The target is an HPr family phosphocarrier protein from Intestinimonas, and the binder is a minibinder of 86 residues.

Target sequence: MTTFPIQLTSVSDIKAFVDAASRLDCDVDVICGRYLVDGKSIMGLFSIDLSEPIHVQVQGSQAQADIFMRAIQKFLIK
Starting binder sequence: DENLIEMIELMFKTIKQLIKEYKKYGAYEEVDIIRKMLKEIEKVKDDREKYKKLRKLAKIADKIEKEVKKREKKKKKGKKKKNNHN

Backbone model:
């Protein structure tokens, strides 16, 4: 299980994130405060305040997490 | 404000597309709920208020989508062959 902070600032960021998450065969959870939403659900992402700190949790192997992190590299916060 | 307007436009577009998919699953009551809410939100003049209402609708739509998918899975598990006997 791998958790990392991300930032999604634009419409295109949201679309790219959902597309990347949807290609992964494991669950991807997006956490904003006390809300947990399905990272494969664009409606879920629309429902949270993206200006707040958000984290992603990949519910799969390290290999799956590595694949996903590479796909969303531009959204990762150092 | 340009980013807000662009986000509002995407949210409307995406929710309307979701309605089309719900119709394919026969979720007509769910479609009516969302469509009614969209029409009310279209009337809102203040973009910040419109965005706020769209976020709430998106939360409702997300729950409805999960419920519809769960219902379709139950139908597949519980579906029986036509039981004909005279």

Both the structures and the verdicts on binding described here come from computation; none of them was measured in an experiment.

The first step made a single replacement in helix 1 of the binder, Thr14→Ser, which appeared in the predictions to have no effect on binding to the target. In the parent, as the running best is called throughout, binder Thr14 lay against Ile42, Met43 and Phe46 of the target. Serine kept only the contact with Phe46, and binder Met7 also lost its contact with target Val11. Serine lacks threonine's methyl group, which probably explains the smaller contact, but the loss carried no predicted cost. The starting design remained the parent.

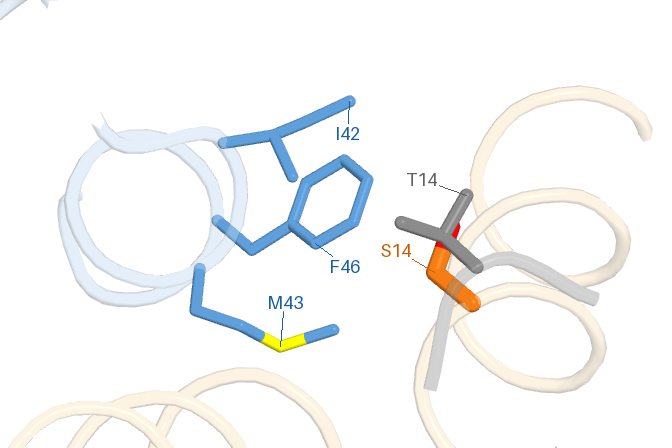
Binder Thr14→Ser, with the old side chain in gray, the new one in orange, and target residues Ile42, Met43 and Phe46 in blue. Here and below, any dashes link polar atoms that lie close in one sampled model; only those that persist from model to model count as bonds in the text.

The next step combined Glu6→Pro + Leu18→Asn + Glu65→Val. The affinity predicted for this trio trailed that of the parent, which was kept. In the parent, Leu18 in helix 1 packed on target Met43, while Glu6 in helix 1 and Glu65 in helix 3 only grazed Val11 and Ser41 of the target. The variant's placement on the target was not predicted with confidence, so its new contacts cannot be read. Proline fits poorly within a helix and asparagine is a polar substitute for a greasy leucine; either may have contributed, but the replacements were not separated.

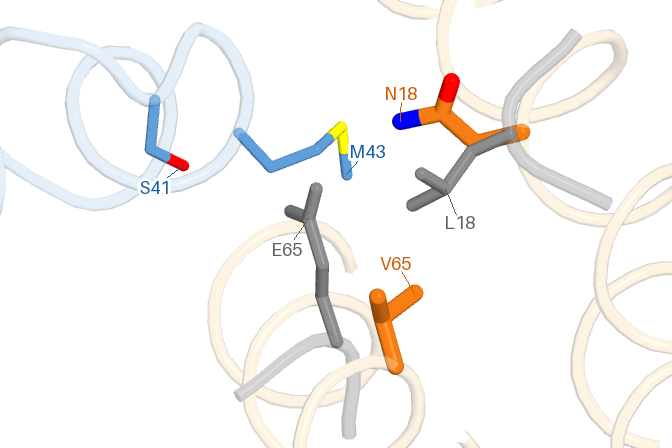
Binder Leu18→Asn and Glu65→Val, shown with target residues Ser41 and Met43.

Asn3→Ala, near the start of helix 1, came next, and this variant was predicted to bind the target about as well as the parent. Asn3 had no lasting contact with the target, and alanine made only a marginal one with target Thr9. With so little touching the target before or after, a neutral prediction is unsurprising. The parent was unchanged.

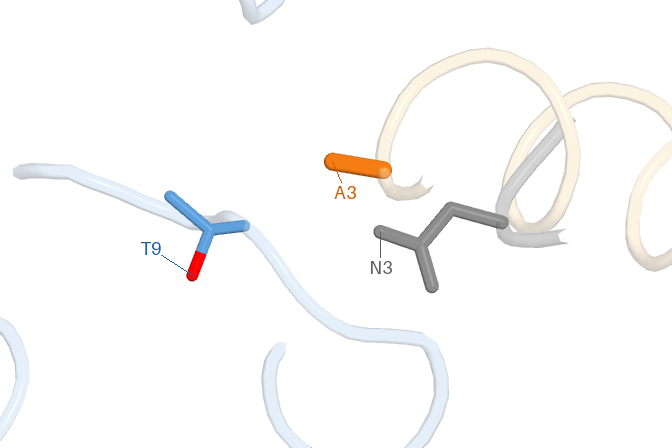
Binder Asn3→Ala, shown with target residue Thr9.

The following step was Leu10→Phe, in helix 1. Its expected effect on affinity was beneficial, by a plain margin, and the variant became the new parent. Leu10 had packed on Val11, Lys15 and Phe46 of the target. Phenylalanine held all three and added Ile42, while binder Glu6 gained a contact with target Val11. The likely reason is size: the larger aromatic ring covers more of a mostly nonpolar patch.

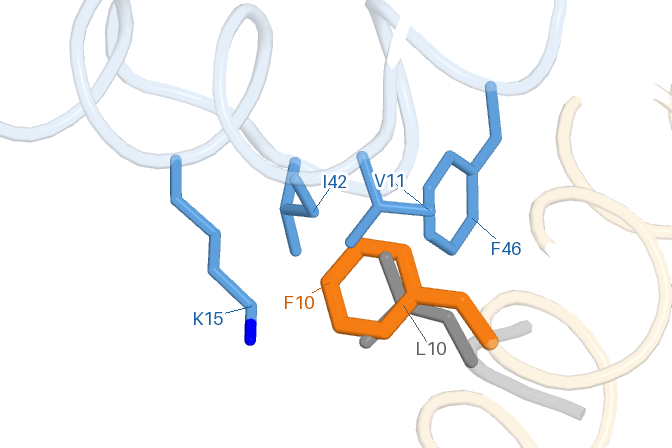
Binder Leu10→Phe, shown with target residues Val11, Lys15, Ile42 and Phe46.

From this new parent, Met11→Ile was tried one turn of neighbors further along helix 1, and it appeared in the predictions to impair binding to the target. Both methionine and isoleucine packed on target Phe46. Around the new side chain, however, binder Thr14 lost Ile42 and Phe46, although binder Met7 gained Phe46 and binder Asp62 gained Gly44. Isoleucine is as greasy as methionine but shorter and branched, so shape rather than polarity is the probable difference. The Phe10 design stayed the parent.

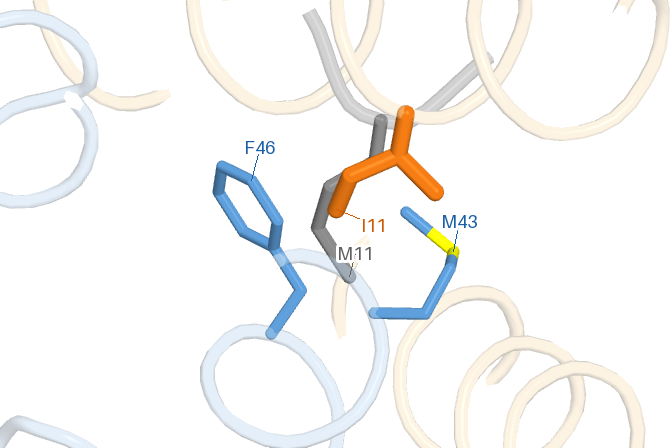
Binder Met11→Ile, shown with target residues Met43 and Phe46.

Ile15→Phe, also in helix 1, was predicted to confer an affinity equal to that of the parent, which therefore stayed in place. Isoleucine packed on target Met43, and phenylalanine did the same. Binder Asp62 picked up a contact with target Gly44. Both side chains are nonpolar, which probably accounts for the easy exchange; here the larger ring brought no predicted gain.

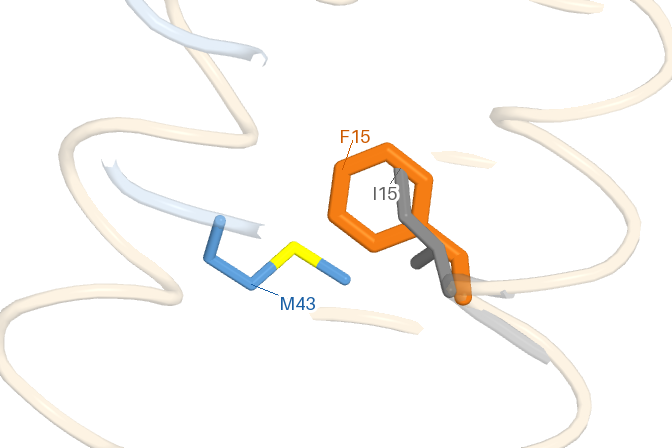
Binder Ile15→Phe, shown with target residue Met43.

The next step returned to position 11 with Met11→Val, and this variant was predicted to bind the target far worse. As with isoleucine, the contact with target Phe46 survived, and binder Thr14 again lost its contacts with Ile42 and Phe46. Valine is smaller still than isoleucine, so the larger predicted penalty is consistent with a site that needs methionine's length. The parent was kept.

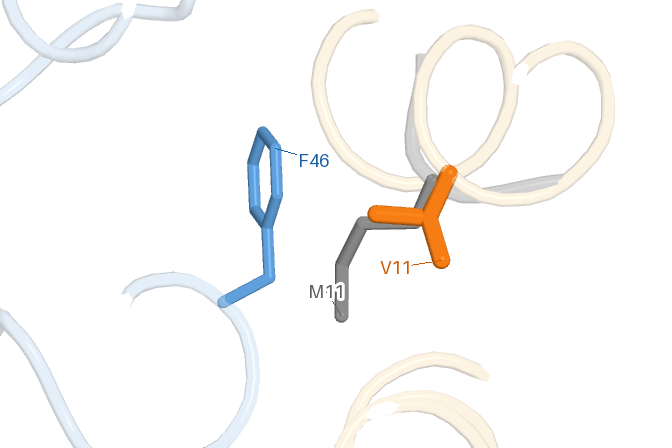
Binder Met11→Val, shown with target residue Phe46.

Attention then moved to helix 3, with Arg55→His. The expected effect on affinity was detrimental, and the parent was retained. Arg55 had packed on Ser47, Ile48 and Asp49 of the target. The histidine side chain formed hydrogen bonds to the backbone of Phe46 and Ile48 and packed on Ile48, and binder Lys59 gained a hydrogen bond to the backbone of Ser47. Those additions did not make up for what was lost. One plausible reason is charge: arginine is reliably positive beside the acidic Asp49, whereas histidine is mostly neutral near physiological pH.

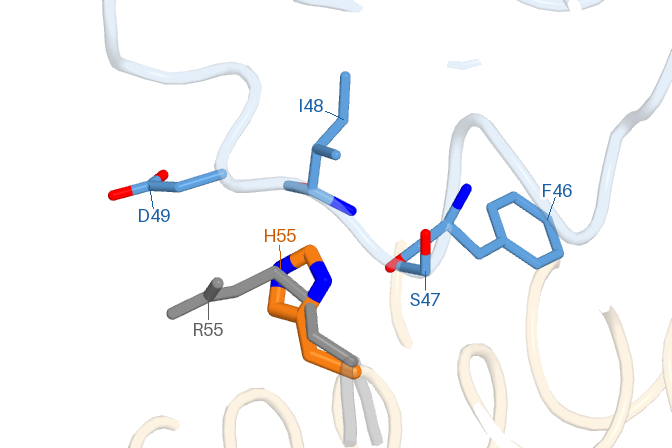
Binder Arg55→His, shown with target residues Phe46, Ser47, Ile48 and Asp49.

Met7→Glu, in helix 1, appeared in the predictions to impair binding to the target severely. In the parent, Met7 packed on target Val11 and Ile14, two nonpolar side chains. With glutamate, the model no longer placed the binder confidently, so there are no new contacts to compare. Setting a negative charge against a greasy surface is the likely trouble. The parent did not change.

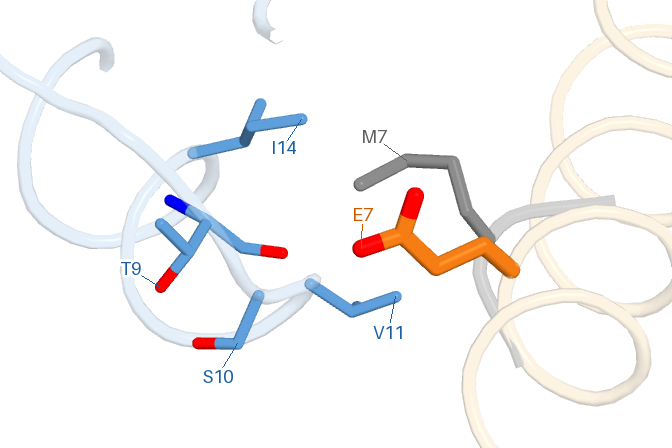
Binder Met7→Glu, with the variant laid onto the earlier design's pose and target residues Thr9, Ser10, Val11 and Ile14 shown.

For Glu65→Leu, in helix 3, the predicted affinity equaled that of the parent, which was carried forward unaltered. Glutamate merely brushed target Met43, and leucine did no more. Nearby, binder Ile15 gained Phe46 of the target while binder Thr14 lost Met43. Position 65 probably sat too far toward the rim of the contact for a greasier side chain to matter much.

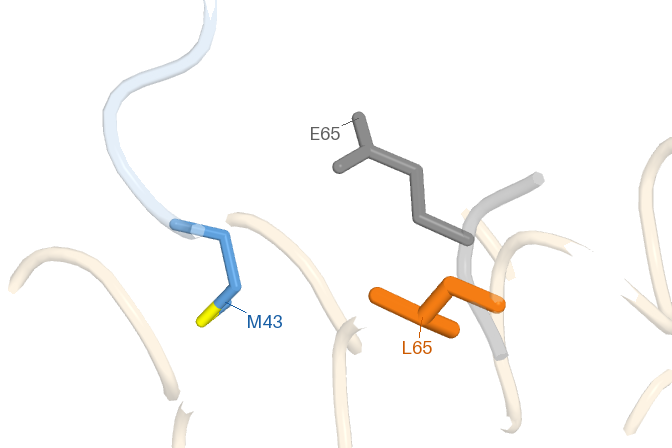
Binder Glu65→Leu, shown with target residue Met43.

Three replacements in helix 3 were then made together: Tyr51→Lys + Arg55→His + Ala58→Asp. This variant was predicted to bind the target far worse, and the parent was kept. Tyr51 had lightly touched Ile48, Asp49 and Leu50 of the target; Arg55 had packed on Ser47, Ile48 and Asp49; Ala58 had packed on Met43, Phe46 and Ser47. The variant's pose was not trustworthy enough to show what replaced these contacts. Histidine alone had already been predicted to weaken binding, and a charged aspartate in place of a small alanine beside Met43 and Phe46 may have added to the loss, but the shares cannot be divided.

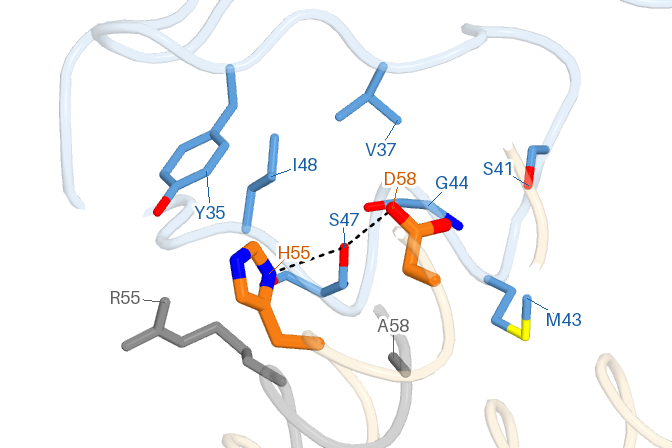
Binder Arg55→His and Ala58→Asp, shown with target residues Tyr35, Val37, Ser41, Met43, Gly44, Ser47 and Ile48.

Glu6→Ala, in helix 1, followed, and no effect on affinity was expected. Glutamate had packed on target Val11; the shorter alanine only skimmed it. Val11 cannot use glutamate's charge, which may be why trimming the side chain was predicted to cost nothing. The parent stood.

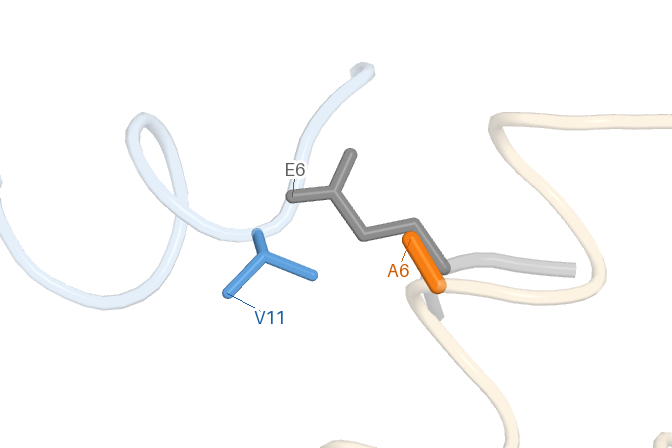
Binder Glu6→Ala, shown with target residue Val11.

At position 65, Glu65→Lys likewise appeared in the predictions to have no effect on binding to the target. Glutamate's slight touch on target Met43 disappeared, and lysine made no lasting contact of its own. Even a reversal of charge was tolerated, probably because so little depended on this side chain in that parent. The parent again went forward unchanged.

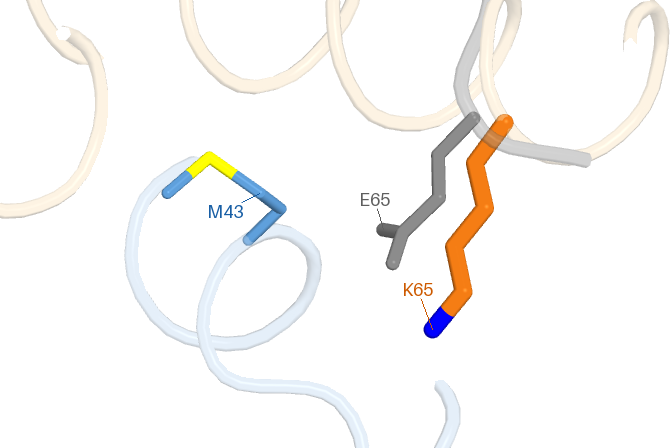
Binder Glu65→Lys, shown with target residue Met43.

The next step joined Ile15→Trp + Tyr51→Lys + Asp62→Asn, and its predicted affinity trailed that of the parent by a wide margin. In the parent, Ile15 packed on target Met43, Tyr51 grazed Ile48, Asp49 and Leu50, and Asp62 in helix 3 hydrogen-bonded to target Ser41 while packing on Met43. No dependable pose was predicted for the variant. Tryptophan's bulk or the loss of tyrosine's aromatic ring could be involved, but nothing here separates the three changes. The parent was retained.

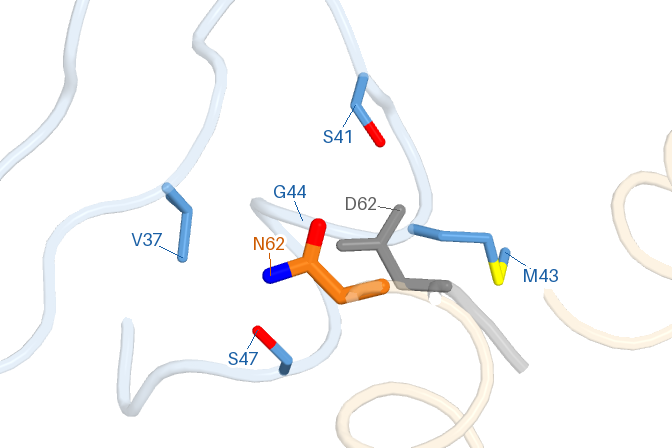
Binder Asp62→Asn, shown with target residues Val37, Ser41, Met43, Gly44 and Ser47.

Asp1→Ser + Met7→Leu + Lys52→Arg were then introduced together, and this variant was predicted to bind the target better, becoming the new parent. Residue 1, in a loop, and residue 52, in helix 3, had no steady contact with the target before or after. At position 7, methionine had packed on target Val11 and Ile14, whereas leucine touched them only lightly. The contacts therefore do not explain the gain, and it cannot be assigned to any one of the three.

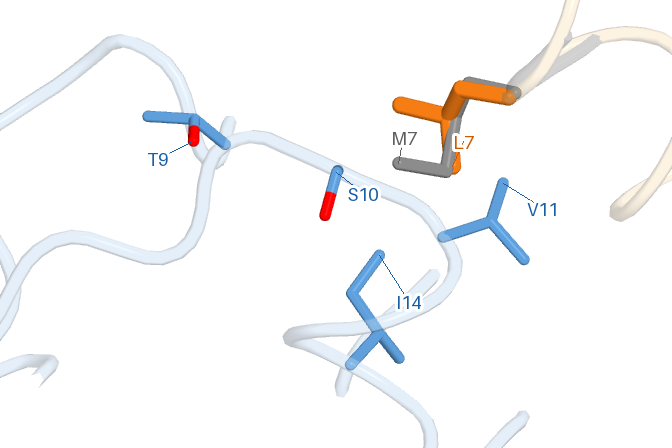
Binder Met7→Leu, shown with target residues Thr9, Ser10, Val11 and Ile14.

From that parent came another helix 3 trio, Arg55→Lys + Ala58→Glu + Asp62→Glu. The expected effect on affinity was strongly detrimental, so the parent was kept. Arg55 had packed on Ser47, Ile48 and Asp49 of the target, Ala58 on Phe46 and Ser47, and Asp62 on Met43 with a hydrogen bond to Ser41. The variant had no confidently predicted pose. Two of the replacements preserved charge, while Ala58→Glu put a large acid where a small nonpolar residue had been. That makes it a reasonable suspect, though not an isolated one.

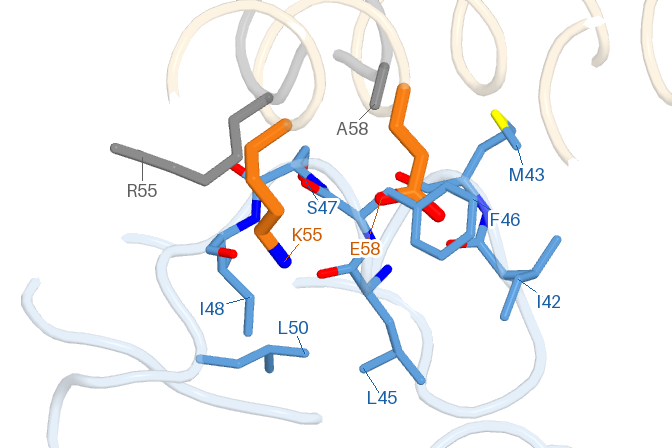
Binder Arg55→Lys and Ala58→Glu, with the variant laid onto the earlier design's pose and target residues Ile42, Met43, Leu45, Phe46, Ser47, Ile48 and Leu50 shown.

Asp62→Tyr, made alone in helix 3, appeared in the predictions to improve binding to the target, and it was carried forward. Aspartate had hydrogen-bonded to target Ser41 and packed on Met43. Tyrosine gave up the bond to Ser41 but packed on Val37, Met43 and Gly44, and its side chain hydrogen-bonded to the backbone of Asp38. Binder Ile15 gained Phe46, and binder Lys59 gained Tyr35 and a hydrogen bond to the backbone of Ser47; binder Thr14 lost Met43 and Arg55 lost Ser47. Tyrosine's combination of a broad aromatic ring and a polar hydroxyl probably suits this mixed surface.

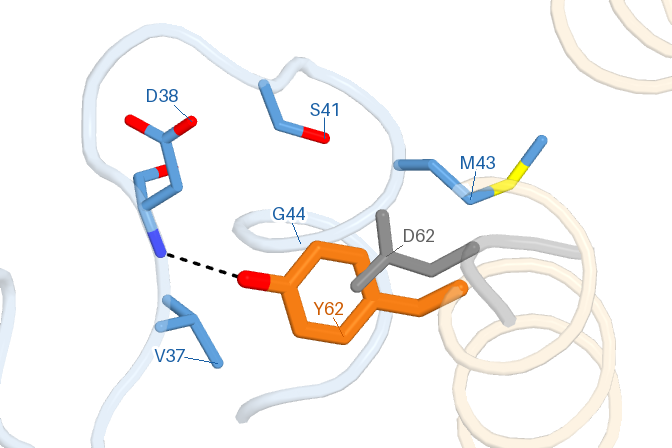
Binder Asp62→Tyr, shown with target residues Val37, Asp38, Ser41, Met43 and Gly44.

That variant was the best design overall, predicted to bind far better than the starting one. It carries Asp1→Ser, Met7→Leu, Leu10→Phe, Lys52→Arg and Asp62→Tyr.

Final binder sequence: SENLIELIEFMFKTIKQLIKEYKKYGAYEEVDIIRKMLKEIEKVKDDREKYRKLRKLAKIAYKIEKEVKKREKKKKKGKKKKNNHN

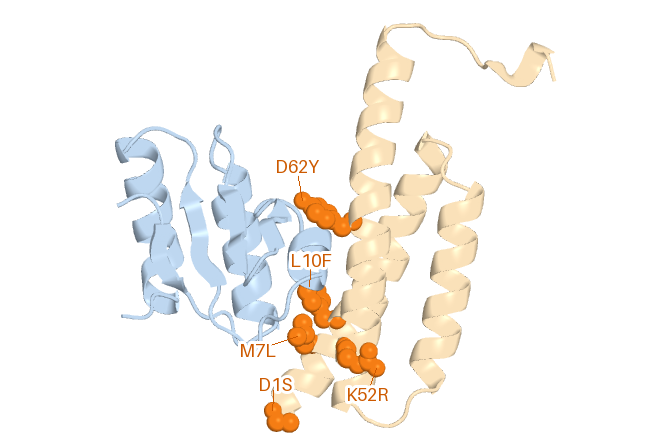
The whole final complex, with the target in pale blue, the binder in pale orange, and the side chains that differ from the start as orange spheres.

Taken together, the predictions favor a binder that presents two helices to this target. Helix 1 should offer a nonpolar face to Val11, Ile42, Met43 and Phe46 of the target. Phenylalanine is favored at position 10 and methionine at position 11, where shorter, branched side chains were predicted to do worse. Position 15 accepts isoleucine or phenylalanine, and position 14 accepts threonine or serine. Leucine at position 18 packs on Met43 in the final model, though its replacement was tried only in company. Position 7 should avoid glutamate; leucine is acceptable there within the improved trio, but its own contribution is unknown.

On helix 3, tyrosine at position 62 is the clearest preference, joining ring contacts to a hydrogen bond with the target's backbone. Arginine at position 55, near Asp49, is favored over histidine, while lysine there was never tested alone. Small alanine at position 58 seems prudent, since both acids tried there belonged to groups predicted to be far worse. Tyrosine at position 51 is likewise worth keeping: lysine appeared in two such groups, and in the final model the tyrosine hydrogen-bonds to the backbone of target Leu50. Lys59 and Ala61 also touch the target but were never varied.

Positions 3, 6 and 65 looked forgiving when changed singly, which leaves them open for other needs, although proline at 6 and valine at 65 were seen only in a weaker trio. Above all, the predictions favor matching greasy side chains to the target's greasy patch, keeping acids off it, and using a side chain that is both aromatic and polar where that patch meets exposed backbone.